The target is a bacterial YjdM C-terminal domain-containing protein: MWKDAHGNVLQDGDTVTLIKDLKVKGSSSVLKVGTKVKNIRLVEGDHDIDCRIDGFGSMQLKSEFVKKV

The starting binder is a nanobody: QVQLVESGGGLVQAGGSLRLSCAASGRPVSTIDMAWFRQAPGKEREFVAAVLRSGITQYADSVKGRFTISRDNAKNTVFLQMNSLKPEDTAVYYCAADVKRSSVFDPGNFDYWGQGTQVTVSS

Co-folded model of the target and the binder:
Amino acid sequence: MWKDAHGNVLQDGDTVTLIKDLKVKGSSSVLKVGTKVKNIRLVEGDHDIDCRIDGFGSMQLKSEFVKKV
Amino acid sequence: QVQLVESGGGLVQAGGSLRLSCAASGRPVSTIDMAWFRQAPGKEREFVAAVLRSGITQYADSVKGRFTISRDNAKNTVFLQMNSLKPEDTAVYYCAADVKRSSVFDPGNFDYWGQGTQVTVSS
């Protein structure tokens, strides 16, 4: 069971927003707090969320970095 | 199972230099993402610099041009050369390792941490 930073249950296809700025590996750019991430996919393993973010491509994030919209 | 030990912190006057070392054991530093974070009193731990397993280096904007991260694979050690130090660089500096695959430098992605080394820059 995956939960966002506030304890809300996440499901595949949810829209979330980032709860803080995140410095991206291999890029000079920063993912800003409040960035919307649509249609997430929840995964087991080393991270919680597979997603795509415009300008950054495929991203692997932890559920603690997001909140459900 | 990675152990990290920082050294090289201390008191230095503004404009001075320090070189931090992070000795790693348990995994070759060439196979993991290594990073320096720092934390000033009352503030959140913030990203400073990283050397990715690929060899790519990255820096926070506040230190770019003044700090240089490097990696010595034979000694299994990562270094942070800090030049032109300012009082706002005062913090505990932590070495951290991310042995997993993650897209960002958030402290929550790093599984292993050193004990920290204090850097104090006086005016």

Numbering runs sequentially along each chain, without an antibody scheme. All structures and binding effects described here are computed, not measured.

The site comprises a lysine-rich target loop from Lys20 to Ser27, the Met59 to Leu61 strand, loop residues including Asp46 and Lys62, and helical Glu64 and Phe65. The binder's third hypervariable loop, CDR3, makes most of the contacts, pairing its backbone with those of target Lys23, Lys25 and Gln60. Binder Asp33 and Asp98 form salt bridges with target Lys25. Each candidate is compared with the working design, initially the starting nanobody, and only improvements carry forward.

The first candidate changes glutamine 58 to serine and valine 104 to alanine, and predicted affinity falls sharply. Gln58, in CDR2, hydrogen-bonds to the target loop's backbone, while Val104, in CDR3, nestles among target residues including Leu22, Leu61 and Phe65. The shorter side chains may not reach, though no reliable pose shows this.

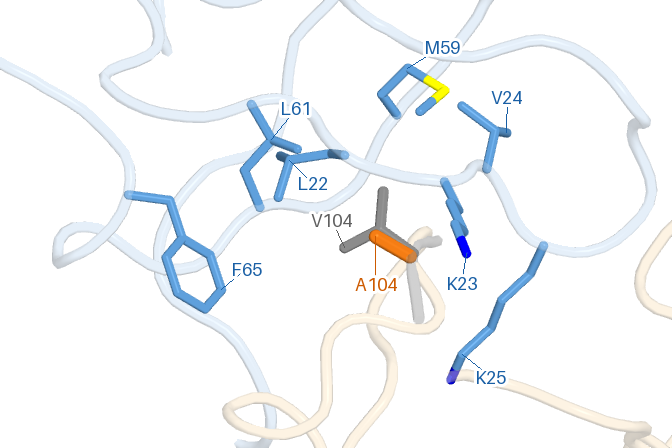
Valine 104 to alanine near target Leu22, Leu61 and Phe65, with the old side chain gray, the new one orange and target residues blue. Throughout, dashed lines are the polar contacts of just the one model drawn; some don't hold up in repeat predictions, and the text doesn't count them.

With aspartate 33 to glutamate and phenylalanine 105 to tryptophan, predicted affinity falls. Asp33, in CDR1, pairs with target Lys25, and Phe105 lies along target Lys23 to Lys25. Both edits preserve chemical character but add size, suggesting a tight fit; the new geometry is uncertain.

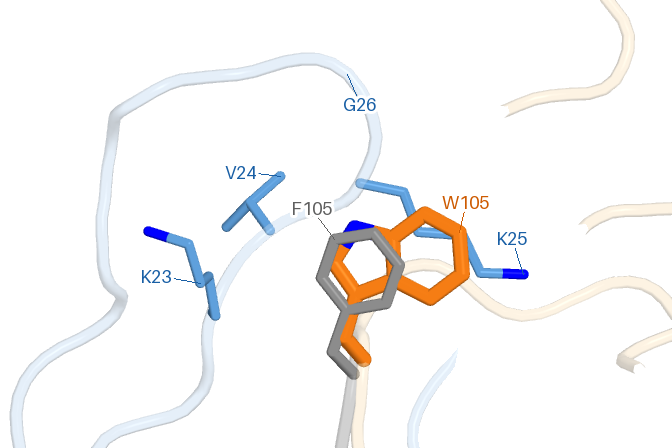
Phenylalanine 105 to tryptophan beside target Lys23 to Gly26.

Changing aspartate 33 to glycine and glycine 108 to proline makes predicted affinity fall steeply. No dependable pose emerges, but glycine cannot keep the salt bridge to target Lys25, and proline may distort the backbone that bonds to target Lys62.

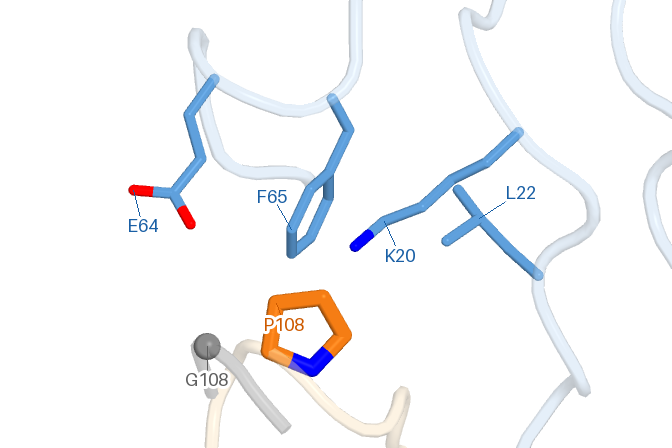
Glycine 108 to proline, overlaid on the earlier pose, near target Glu64 and Phe65.

Next come glutamine 58 to isoleucine and serine 103 to valine, and predicted affinity falls a long way. The original side chains both hydrogen-bond to target backbone, Gln58 at Val24, Gly26 and Ser27, and Ser103 at Gln60. Hydrocarbon side chains cannot do so, a plausible cause although the pose is unresolved.

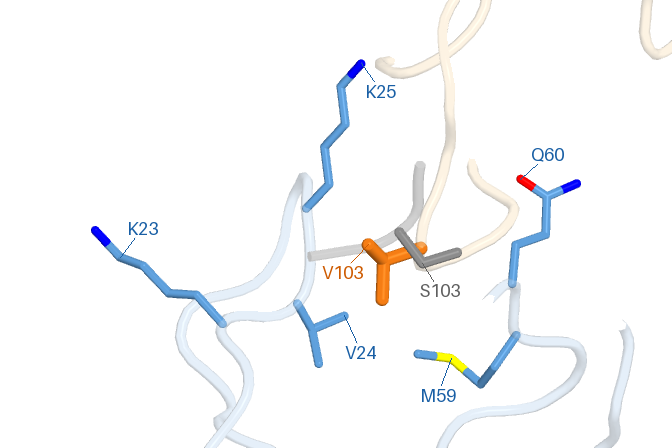
Serine 103 to valine near target Lys25, Met59 and Gln60.

When serine 102 to leucine accompanies serine 103 to valine, predicted affinity falls. These CDR3 serines offer hydroxyls to target Lys25 and Gln60 respectively. Losing them may be the cost, but the candidate cannot be placed with confidence.

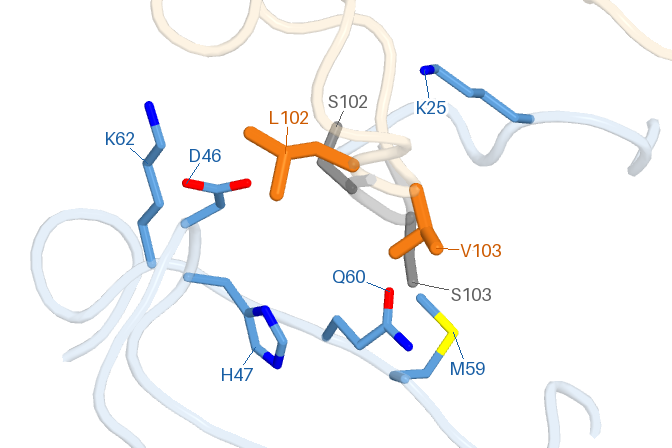
Serine 102 to leucine and serine 103 to valine near target Lys25, His47 and Gln60.

For tyrosine 59 to phenylalanine with phenylalanine 105 to serine, predicted affinity falls. Binder Tyr59 only grazes target Lys23, whereas Phe105 covers target Lys23 to Lys25. Serine probably covers less, although the new contacts are unknown.

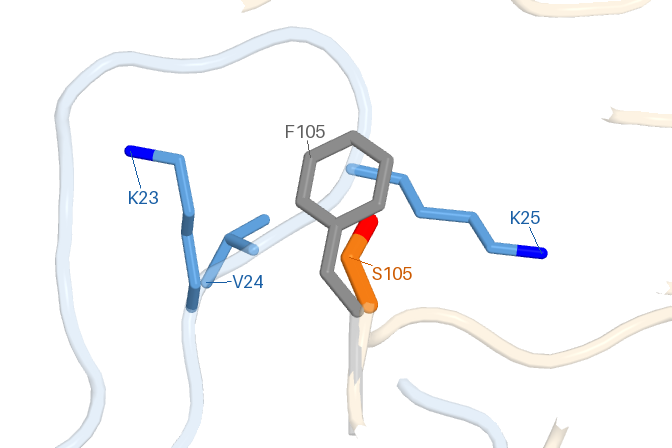
Phenylalanine 105 to serine beside target Lys23, Val24 and Lys25.

With valine 104 to threonine and phenylalanine 105 to leucine, predicted affinity rises sharply. Of valine's partners, Thr104 retains only target Leu22. Leu105 keeps the backbone bond to target Lys23 and rests against Lys23 and Lys25. Reduced packing hardly explains the gain, but binder Asp106 is no longer close to target Glu64, which may relieve repulsion. Both edits enter the working design.

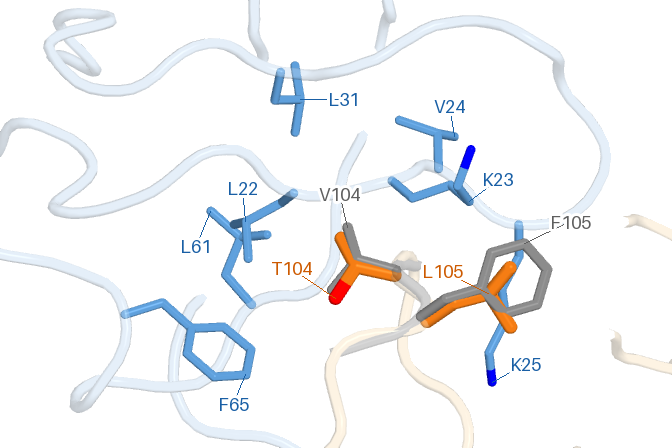
Valine 104 to threonine and phenylalanine 105 to leucine near target Leu22 to Lys25 and Phe65.

Leucine 105 to tyrosine plus glycine 108 to tryptophan brings a large fall in predicted affinity. Tyr105 preserves the backbone pairing, while Trp108 meets target Phe65 but gives up the bond to target Lys62. Binder Ser102 also loses its side-chain bond to target Lys25, so the larger rings may shift CDR3.

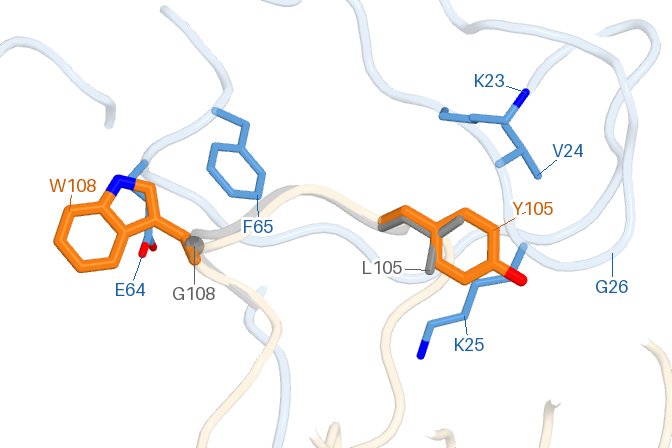
Leucine 105 to tyrosine and glycine 108 to tryptophan near target Lys23, Lys25 and Phe65.

Another candidate takes glutamine 58 to asparagine and asparagine 109 to serine, and predicted affinity rises. The shorter amide still bonds to the backbone of target Gly26 and Ser27, though not Val24, and Ser109 largely withdraws from target Phe65. Around target Lys25, binder Asp33 gains packing and the like charge of binder Arg53 recedes. These changes may outweigh binder Lys100 approaching target Lys62. This becomes the working design.

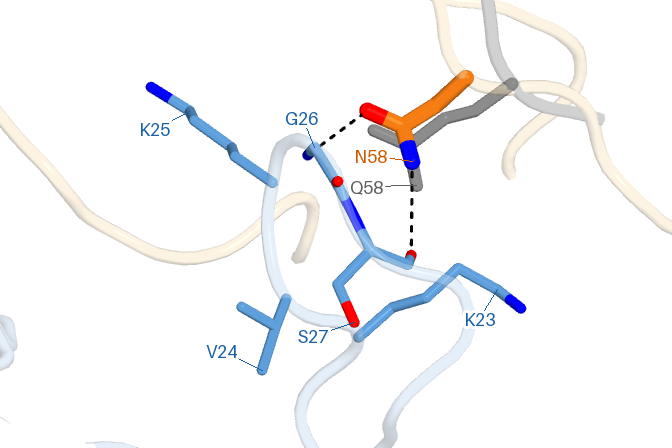
Glutamine 58 to asparagine beside target Val24, Gly26 and Ser27.

Pairing leucine 105 to tyrosine with serine 109 to leucine makes predicted affinity fall steeply. Leu105 lies along the target loop and Ser109 skims target Phe65. Enlarging both could crowd the interface, but there is no trustworthy pose to check.

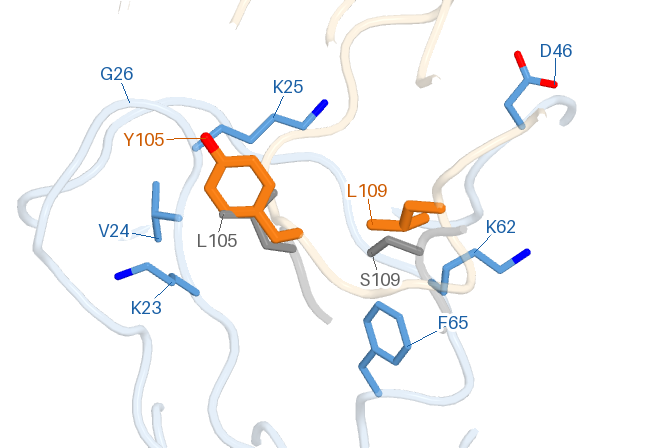
Leucine 105 to tyrosine and serine 109 to leucine near target Lys23, Lys62 and Phe65.

After serine 102 to asparagine and glycine 108 to alanine, predicted affinity rises. Asn102 maintains the backbone bond to target Lys25, while Ala108 trades a bond to target Lys62 for contact with target Phe65. A methyl group may suit that aromatic surface, although neither edit is tested alone. The working design takes both.

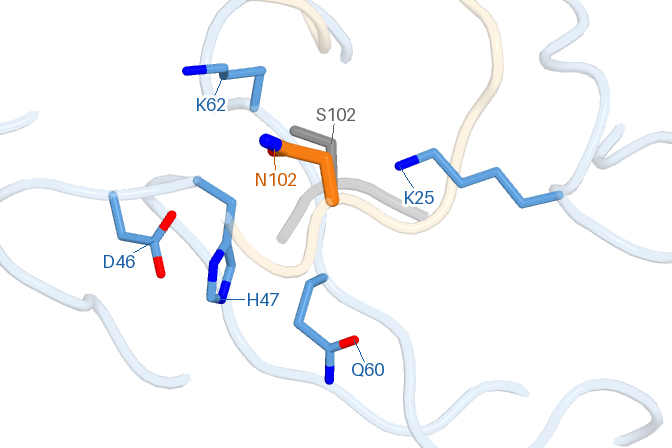
Serine 102 to asparagine near target Lys25, Asp46 and His47.

Isoleucine 56 to valine with aspartate 111 to leucine leaves predicted affinity essentially unchanged. Either residue at 56 just brushes target Gly26, and Leu111 loses a marginal contact with target Lys62. Both positions appear peripheral, and neither edit is kept.

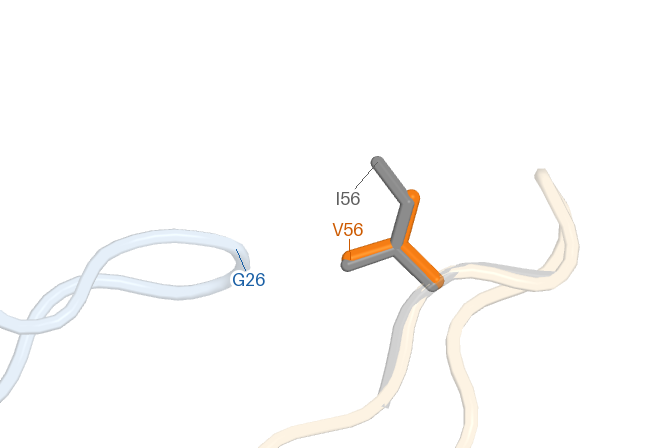
Isoleucine 56 to valine beside target Gly26.

With lysine 100 to arginine and asparagine 102 to isoleucine, predicted affinity falls. Arg100 still meets target Asp46 but puts positive charge near target Lys62. Ile102 keeps its backbone bond and adds contact with target His47 and Lys62, polar neighbors that may suit it poorly.

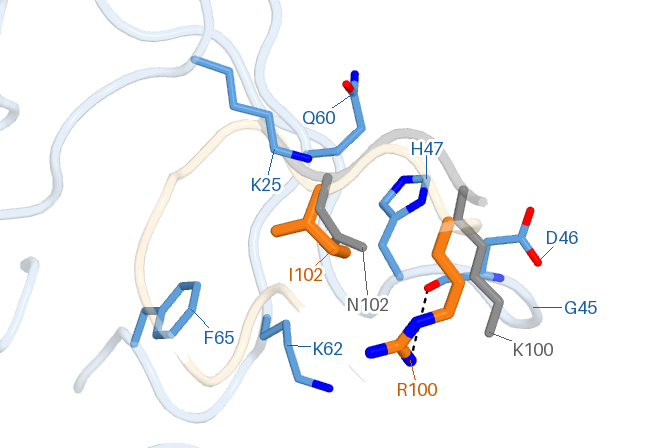
Lysine 100 to arginine and asparagine 102 to isoleucine near target Asp46, His47 and Lys62.

Aspartate 33 to methionine is combined with serine 109 to glycine, and predicted affinity falls heavily. Met33 touches target Lys25 but cannot form the salt bridge, while Gly109 stays as marginal as serine. The lost charge pair is a likely cause, though glycine may also loosen CDR3.

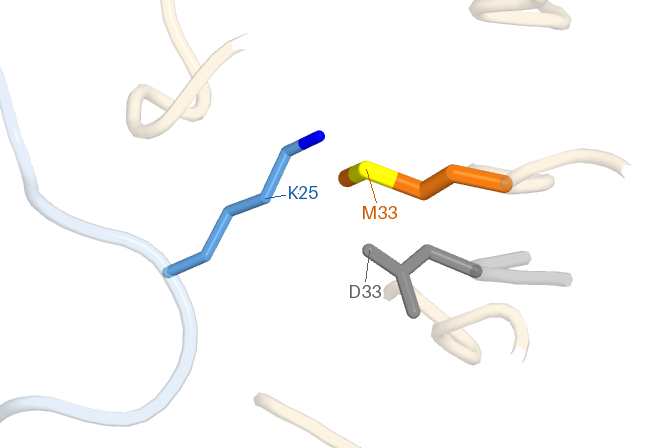
Aspartate 33 to methionine beside target Lys25.

For serine 103 to glycine with serine 109 to tyrosine, predicted affinity falls sharply. Gly103 keeps the backbone bond to target Lys25 but loses its hold on target Met59 and Gln60. Tyr109 settles against target Leu61, Lys62 and Phe65 and bonds to the Lys62 backbone, apparently without compensating.

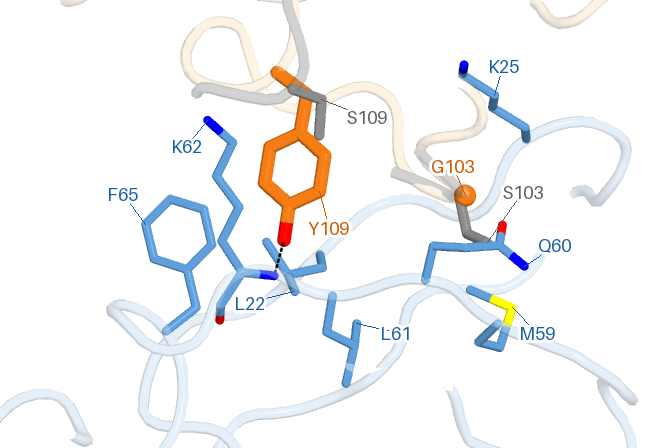
Serine 103 to glycine and serine 109 to tyrosine near target Met59 to Lys62 and Phe65.

Changing asparagine 102 to serine and serine 103 to threonine produces a large fall in predicted affinity. Ser102 keeps the backbone bond to target Lys25. Thr103 still offers its hydroxyl to the backbone of target Gln60, but loses both the backbone pairing with that residue and the bond to its side chain. The extra methyl may disturb a precise fit.

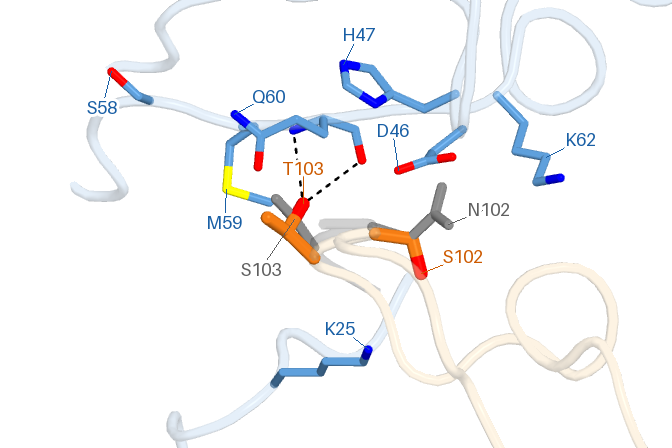
Asparagine 102 to serine and serine 103 to threonine near target Lys25, Met59 and Gln60.

When arginine 101 to phenylalanine joins serine 109 to leucine, predicted affinity falls steeply. Position 101 loses a faint contact with target Asp46, and Leu109 presses against target Lys62 and Phe65. The harm may be indirect: at target Lys25, binder Arg53 draws close again and binder Asp33 loses packing.

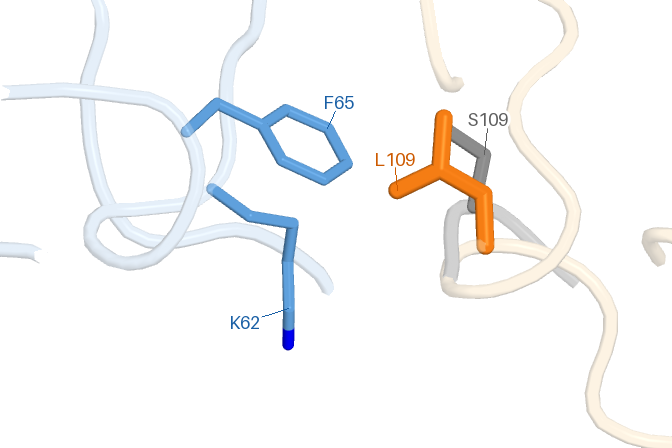
Serine 109 to leucine beside target Lys62 and Phe65.

With isoleucine 56 to serine and aspartate 106 to leucine, predicted affinity falls greatly. Ser56 loses only a glancing contact with target Gly26. Leu106 still lies against target Leu22 and Phe65 but forfeits the salt bridge to target Lys20, probably the larger cost.

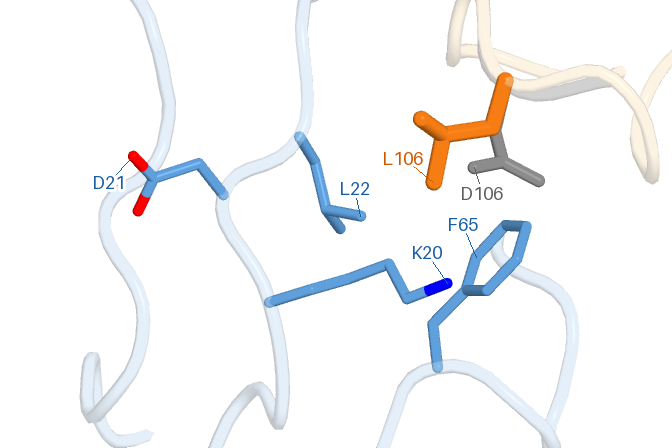
Aspartate 106 to leucine near target Lys20, Leu22 and Phe65.

The best design overall carries Asn58, Asn102, Thr104, Leu105, Ala108 and Ser109. Its interface is confidently modelled, and its predicted affinity is far above that of the start: QVQLVESGGGLVQAGGSLRLSCAASGRPVSTIDMAWFRQAPGKEREFVAAVLRSGITNYADSVKGRFTISRDNAKNTVFLQMNSLKPEDTAVYYCAADVKRNSTLDPASFDYWGQGTQVTVSS

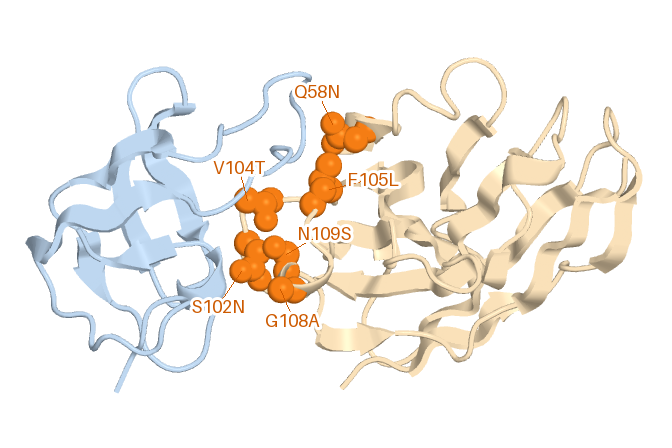
The final complex, with the target pale blue, the binder pale orange and side chains that differ from the start as orange spheres.

The predictions favor a binder that answers the target's lysines with carboxylates: Asp33 and Asp98 for target Lys25, and Asp106 for target Lys20. They also favor hydrogen bonds to exposed target backbone, from an amide at binder position 58 and from Ser103, which links the target's loop and strand. Modest side chains complete the binder's surface, with asparagine at 102, threonine at 104 against target Leu22, leucine at 105 along target Lys23 to Lys25, alanine at 108 against target Phe65, and serine at 109.

Because the edits come in pairs, these individual preferences remain inferences. On that footing, the predictions argue against replacing the salt-bridging aspartates or Ser103, putting hydrophobic side chains at 58 or 102, cutting 104 to alanine or 105 to serine, adding bulk at 105, 108 or 109, and bringing like charges together. At this site, preserving the polar network appears to matter more than adding contact area.